Engineering a nanobody against a TfoX N-terminal domain-containing protein

A single tryptophan stands out among the charged and aliphatic side chains of a largely helical site on the TfoX N-terminal domain-containing protein from Magnetospirillum. Variants of a nanobody (VHH) directed at this site were examined in turn, each compared with the best design so far, the current lead. All structures and changes in binding were computed by a predictive model rather than measured.

Target sequence: MSRKPKGPSSEDQAAAGLAHELFSDLGPIRMRRMFGGAGLYCGELFFAIILDGVLYLKGDGDSADDYRAAGSEAFTWHNPKTGKDVTMNFFTLPEDAVDDADRALDWGRVALAAAMRAGMRNGGR

Starting nanobody: QVQLVESGGGLVQAGGSLRLSCAASGFTYPPITAAWYRQAPGKEREWVAAINGGGSSSRYADSVKGRFTISRDNAKNTVYLQMNSLKPEDTAVYYCNVRTYSRSLERYEYWGQGTQVTVSA

Here is the predicted structure of the unmutated complex.
């Protein structure tokens, strides 16, 4: 009986490579490990995550409808102990970003704007 | 500067069709999303349909799926809503909505003035 593969590093590496290719013109992209995956930062702005080989962009109440209109799905985590699904404000890469570098940067800016708003809630009044 | 002008509304019998247009001008930044909303008397404004900037992806409220089609003509900077099989409950003011993001990460949201759609029984 074969073991089921878990989050193969090749898929995470491919997602990281894609993120650098798509978003490096926004500024330097840094990665930090988190929760079995990685967080992506541009400067101090946490704007994306990679989980199980999938790249998600940060959203919020202002941008969630933009992601949904573009066919993106919100990240949902199923807690096996509680049986509950937890939906996060992180969204799969929109389809029009994959083959169009300018569109990818636009979506990167949507994610950075959400990260900026999150950072400004306490100080930006 | 930026203007969204809706047109194509009017009075139509149930089962009929209308095509709404939203002509856009004055944009500095490409829109990330174009959408239609509607507001019936005494009700909150509700989302109807949305299309991404490239036109490759569209989404619809359950109440209009299969009857309404959103589209865009980027050469004319115009977004359309084709409304078929209209029902009296589709009666509302329909609003065009466009959202953009600047290079300084500012979100801009623009609304048209609205166009009345009235569907008689």
């Amino acid at each position: 009986m074969s073991r089921k593969p878990k989050g193969p590093s090749s898929e995470d590496q491919a997602a990281a490579g894609l993120a650098h290719e798509l978003f490096s013109d926004l500024g330097p992209i840094r990665m930090r490990r988190m929760f079995g995956g990685a967080g992506l930062y541009c400067g101090e702005l946490f704007f994306a995550i990679i989980l199980d080989g999938v790249l998600y962009l940060k959203g919020d109440g202002d941008s969630a409808d933009d992601y949904r209109a573009a066919g993106s799905e919100a990240f949902t985590w199923h807690n096996p102990k509680t049986g509950k699904d937890v939906t996060m404000n992180f969204f799969t890469l929109p389809e029009d970003a994959v083959d169009d570098a300018d569109r990818a940067l636009d979506w990167g800016r949507v994610a950075l704007a959400a990260a900026m708003r999150a950072g400004m809630r306490n100080g930006g009044r | 500067q930026v203007q969204l002008v809706e047109s194509g509304g009017g009075l139509v019998q149930a089962g009929g069709s209308l095509r709404l247009s939203c002509a856009a001008s004055g944009f500095t930044y490409p829109p990330i999303t174009a959408a239609w909303y509607r507001q019936a008397p005494g009700k909150e404004r509700e989302w109807v349909a949305a299309i991404n900037g490239g036109g490759s992806s569209s989404r619809y409220a359950d109440s209009v799926k299969g009857r309404f089609t959103i589209s865009r003509d980027n050469a004319k900077n115009t977004v359309y809503l084709q409304m078929n099989s209209l029902k009296p409950e589709d009666t509302a003011v329909y609003y065009c909505n466009v959202r953009t993001y600047s290079r300084s990460l500012e979100r801009y949201e623009y609304w048209g003035q609205g166009t009345q759609v009235t569907v008689s029984a």

Numbering is sequential along each chain and follows no antibody convention. Every replacement was made in the nanobody.

1. The first mutant was Ile32Ala, in CDR1, where the isoleucine lay against target Asp106, Trp107 and Val110. The replacement was expected to reduce affinity, and the starting design remained the lead. No reliable binding arrangement emerged, probably because a methyl group could not cover the hydrophobic surface of the tryptophan and valine.

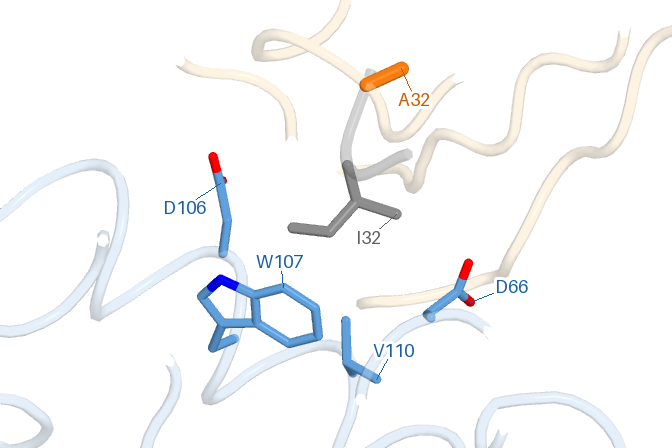
Ile32Ala, placed in the lead's pose near target Asp66, Asp106, Trp107 and Val110, with the old side chain gray, the new one orange and target residues blue. Each close-up shows one of several predicted models, with close polar atoms joined by dashes; only those that persist from model to model count as bonds in the text.

2. Arg103Tyr + Leu105Phe altered CDR3. The arginine had no persistent partner, while the leucine rested on target Arg109, Leu112, Ala113 and Met116. Affinity was expected to rise, and this mutant became the current lead. Phe105 occupied the same patch as the leucine, and Tyr103 settled against target Arg109. Aromatic rings suit both nonpolar surfaces and the flat end of an arginine, so either replacement could have contributed.

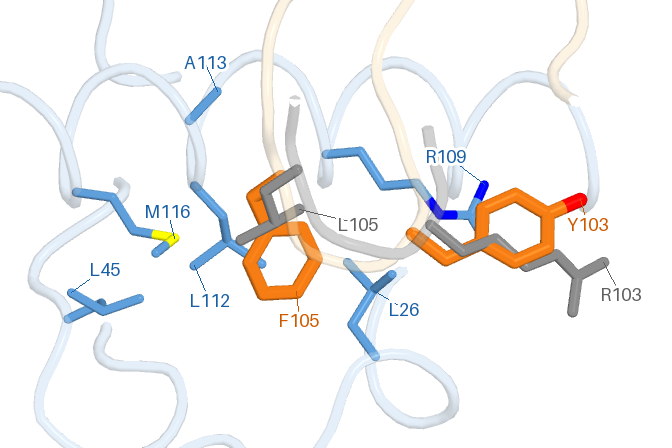
Arg103Tyr + Leu105Phe with target Arg109, Leu112, Ala113 and Met116.

3. Gly54Thr added a side chain in CDR2, where the glycine only grazed target Asp96. It was expected to enhance affinity and was retained. The threonine leaned against target Arg103, apparently supplying contact that glycine could not.

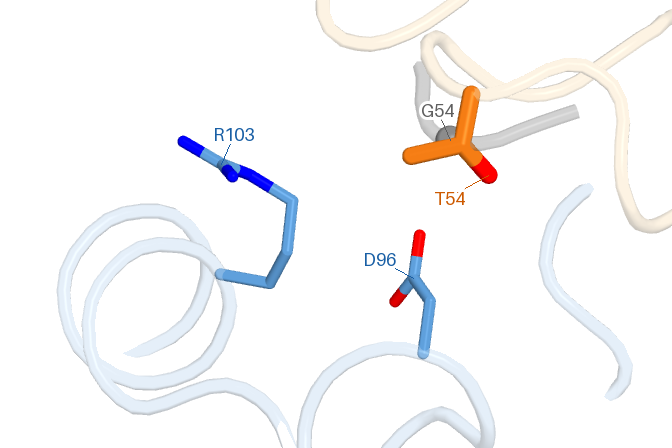
Gly54Thr beside target Asp96 and Arg103.

4. Ser57Tyr + Ser102Trp exchanged small residues for aromatic ones. In CDR2, Ser57 hydrogen-bonded to the backbone of target Ala69 and touched Ala70; in CDR3, Ser102 brushed target Arg109. A large loss of affinity was predicted, and the pair was discarded. The model could not place this mutant with confidence. Crowding was a plausible cause, although neither ring could be singled out.

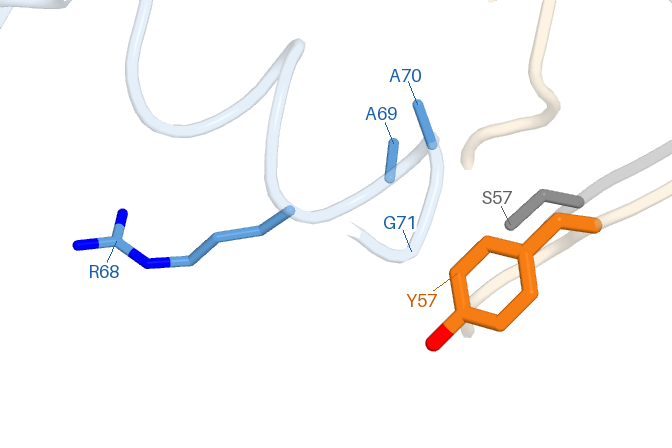
Ser57Tyr near target Arg68, Ala69, Ala70 and Gly71.

5. Ser57Pro replaced only the serine that met target Ala69 and Ala70. This was expected to reduce affinity, so the serine stayed. Proline kept the Ala70 contact but lost the hydrogen bond to Ala69. Elsewhere, nanobody Asn52 and the backbone of Ile32 gained hydrogen bonds to target Arg103, and nanobody Thr33 packed against target Asp66. With such mixed changes, the contacts offered no clear explanation.

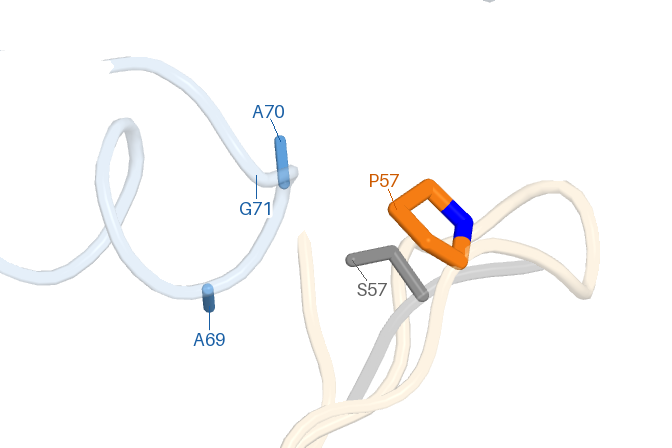
Ser57Pro beside target Ala69, Ala70 and Gly71.

6. In Ala50Gly + Asn52Ile, both sites lay in CDR2. The alanine scarcely reached target Ala69, whereas the asparagine touched target Ala70 and hydrogen-bonded to Asp96. Predicted affinity fell sharply, and the current lead stood. No dependable complex was obtained. Isoleucine's side chain could not reproduce the bond to Asp96, though added flexibility from the glycine may also have mattered.

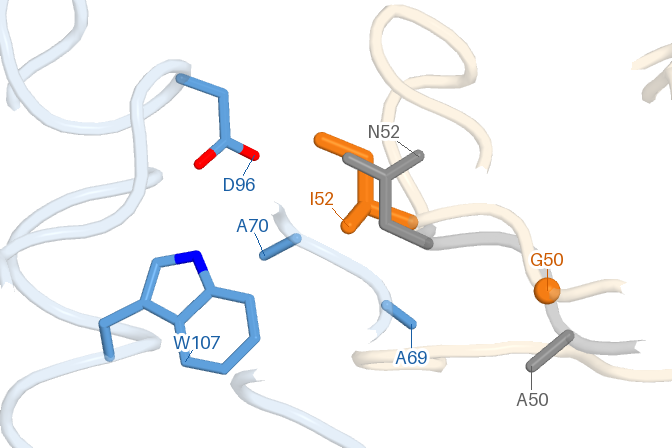
Ala50Gly + Asn52Ile with target Ala69, Ala70, Asp96 and Trp107.

7. Glu106Leu changed a CDR3 residue that made no lasting contact with the target. The mutant was expected to bind more tightly and took over as lead. Leucine likewise found no partner, but nanobody Tyr101 now packed against target Asp66. The effect was presumably indirect, through loop shape or the removal of negative charge from a loop facing target aspartates.

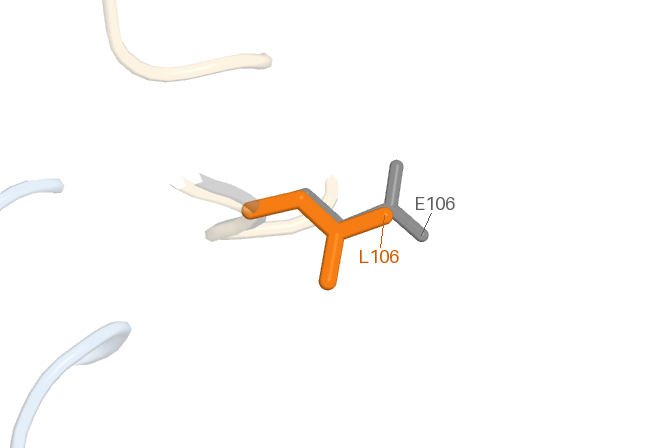
Glu106Leu, with no target residue close enough to be drawn.

8. Pro31Ile, in CDR1, also involved a residue without steady target contacts. Enhanced affinity was predicted, and the replacement was carried forward. The isoleucine did not engage the target either, but a close approach between nanobody Arg59 and target Arg68 disappeared. A small repositioning may have eased repulsion between these positive charges.

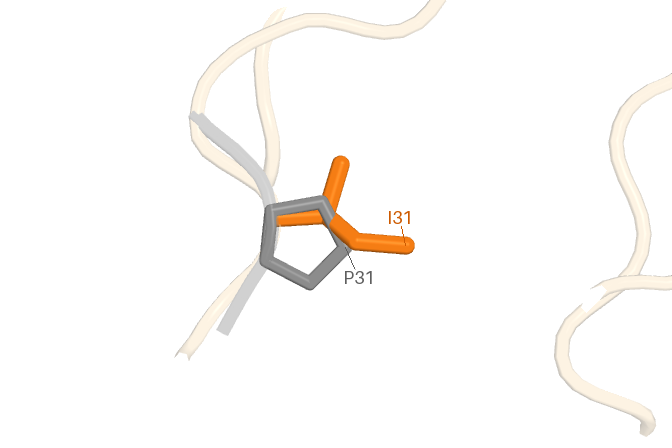
Pro31Ile, with no target residue near enough to be shown.

9. Tyr101Phe removed the hydroxyl from a CDR3 tyrosine that hydrogen-bonded to target Asp66 and packed against Asp66, Val110 and Ala113. It was expected to reduce affinity greatly and was set aside. The binding orientation became uncertain even though the ring remained, suggesting that the hydroxyl's bond to Asp66 helped anchor the loop.

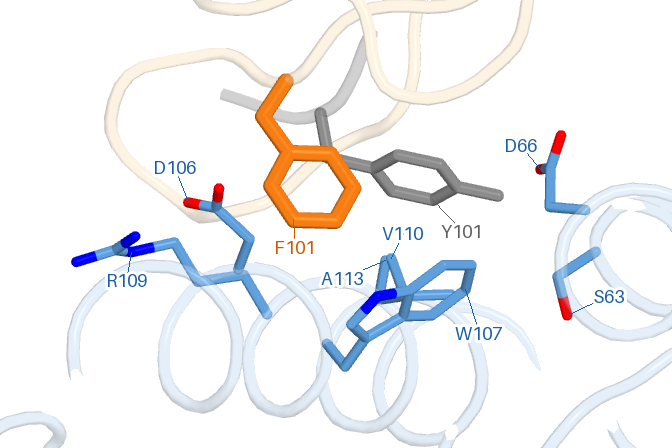
Tyr101Phe, placed in the lead's pose near target Asp66, Trp107, Val110 and Ala113.

10. Ser58Thr added a methyl group to a CDR2 residue in marginal contact with target Ala69. The expected result was much weaker binding, and serine was kept. Threonine made the same marginal contact, leaving the large loss unexplained.

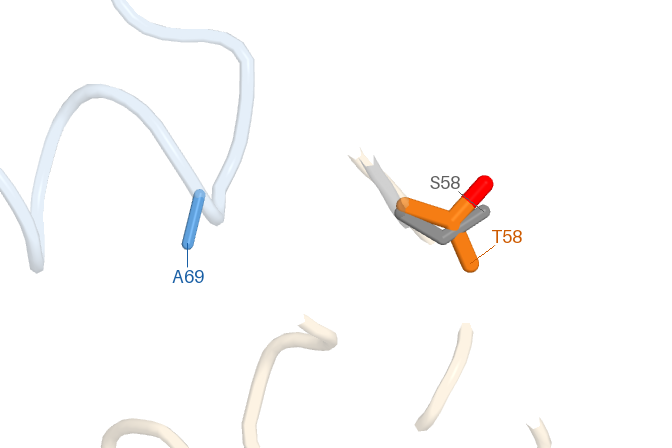
Ser58Thr beside target Ala69.

11. Arg107Pro replaced a CDR3 arginine that formed a salt bridge with target Asp66, lay against Asp62 and hydrogen-bonded to its backbone. A steep decline in affinity was predicted, so the current lead was unchanged. The mutant had no well-defined placement on the target. Proline lacks the charge and reach to engage these aspartates and may also have distorted the loop.

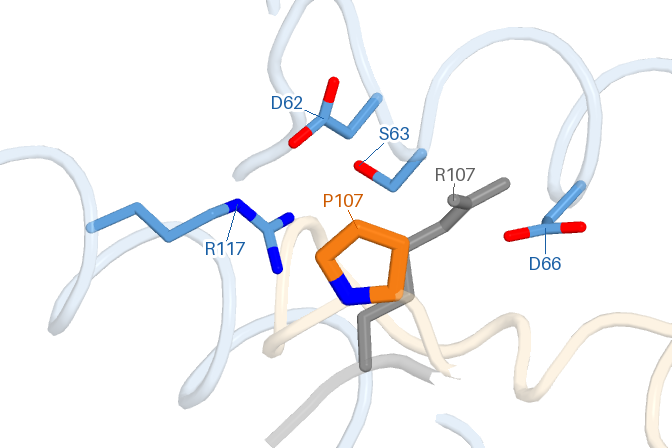
Arg107Pro, placed in the lead's pose near target Asp62, Ser63, Asp66 and Arg117.

12. Asn52Lys + Arg107Pro combined that proline with a lysine in place of the asparagine that contacted target Ala70 and Asp96. This pair was expected to reduce affinity severely and was dropped. Again no reliable complex emerged. Lysine might in principle pair with Asp96, but it did not rescue the proline, and its own effect could not be separated.

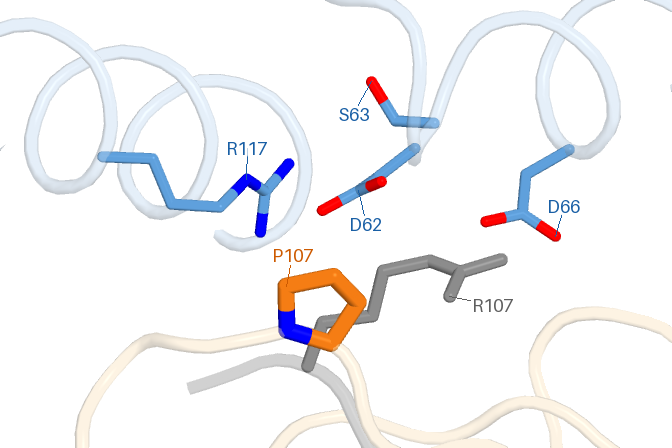
Arg107Pro from the double mutant, placed in the lead's pose near target Asp62 and Asp66.

13. Arg107Lys preserved the positive charge at the position serving target Asp62 and Asp66. Affinity was expected to drop markedly, and arginine was retained. Lysine kept the hydrogen bond to the Asp62 backbone but lost both the packing there and the salt bridge to Asp66. Arginine's longer side chain and broad guanidinium group were probably needed to span both aspartates.

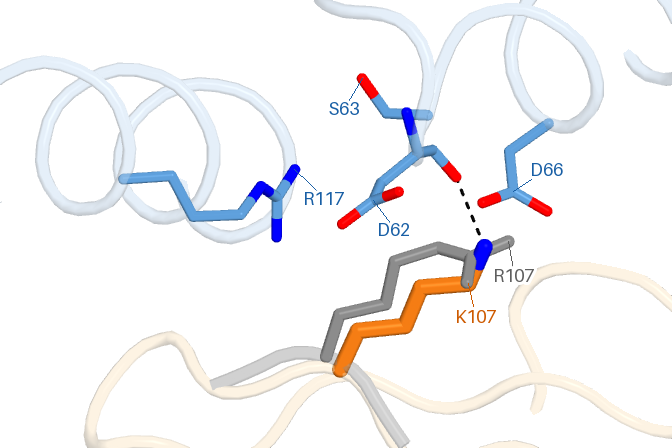
Arg107Lys with target Asp62, Ser63, Asp66 and Arg117.

14. Ser57Pro + Leu106Ile revisited the serine beside target Ala69 and Ala70, together with the CDR3 leucine that had no steady partner. The combination was expected to enhance affinity and became the current lead. Pro57 rested on target Ala70, while Ile106 stayed clear of the target. Nanobody Asn52 and the backbones of Ile31 and Ile32 gained hydrogen bonds to target Arg103. Similar bonds had appeared in mutant 5 without a net benefit, so the gain may have depended on the residues now at nanobody positions 31 and 106. Neither replacement could be credited alone.

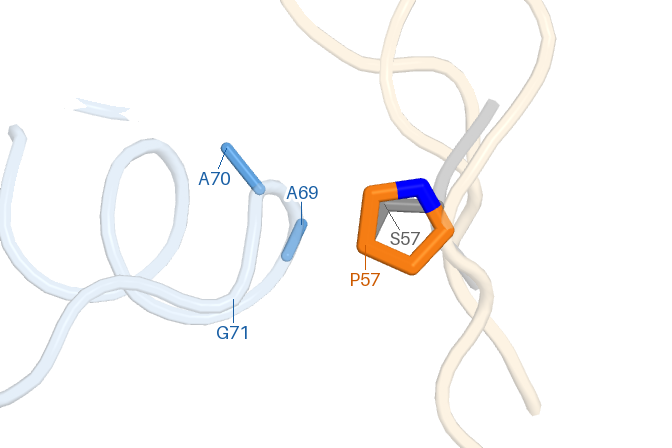
Ser57Pro from the double mutant, beside target Ala69, Ala70 and Gly71.

15. Tyr101Phe was tested on this new background, where the tyrosine still bonded to target Asp66 and touched Val110 and Ala113. Far lower affinity was predicted, and the tyrosine remained. As before, the model found no convincing complex, reinforcing the inference that the hydroxyl mattered.

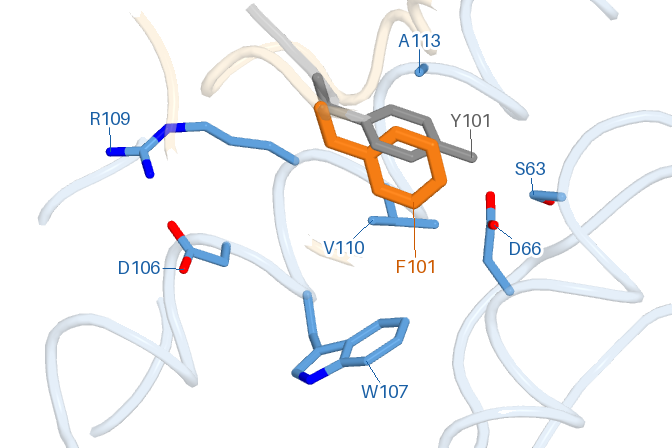
Tyr101Phe, placed in the updated lead's pose near target Asp66, Val110 and Ala113.

The best design overall was mutant 14, which differed from the start by Pro31Ile + Gly54Thr + Ser57Pro + Arg103Tyr + Leu105Phe + Glu106Ile. Its interface was modelled with confidence, and its expected affinity was far higher than that of the starting nanobody.

Final nanobody: QVQLVESGGGLVQAGGSLRLSCAASGFTYPIITAAWYRQAPGKEREWVAAINGTGSPSRYADSVKGRFTISRDNAKNTVYLQMNSLKPEDTAVYYCNVRTYSYSFIRYEYWGQGTQVTVSA

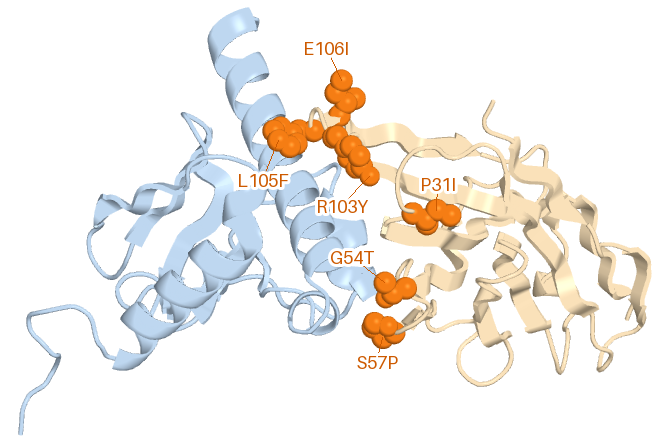
The final complex, with the target pale blue, the nanobody pale orange and side chains that differ from the start as orange spheres.

The predictions favored a binder that surrounded target Asp66 with polar partners: hydrogen bonds from nanobody Thr33 and Tyr101, and salt bridges from Arg99 and Arg107. Beside this cluster, they favored a substantial hydrophobic side chain at nanobody position 32 against target Trp107 and Val110. The preferred designs also laid the aromatic pair Tyr103 and Phe105 along the target helix from Arg109 to Met116. Target Asp96 and Arg103 were best served by compact polar residues, nanobody Asn52 and Thr54, with the CDR1 backbone also bonding to that arginine. Aliphatic residues were favored at nanobody positions 31 and 106, while proline at 57 depended on context.

In the nanobody, the predictions argued against shrinking Ile32, removing the Tyr101 hydroxyl, replacing Arg107 even with lysine, or putting threonine at 58. Bulky aromatics at 57 and 102 together, and replacements of Asn52, were also disfavored, although these were tested only in combinations.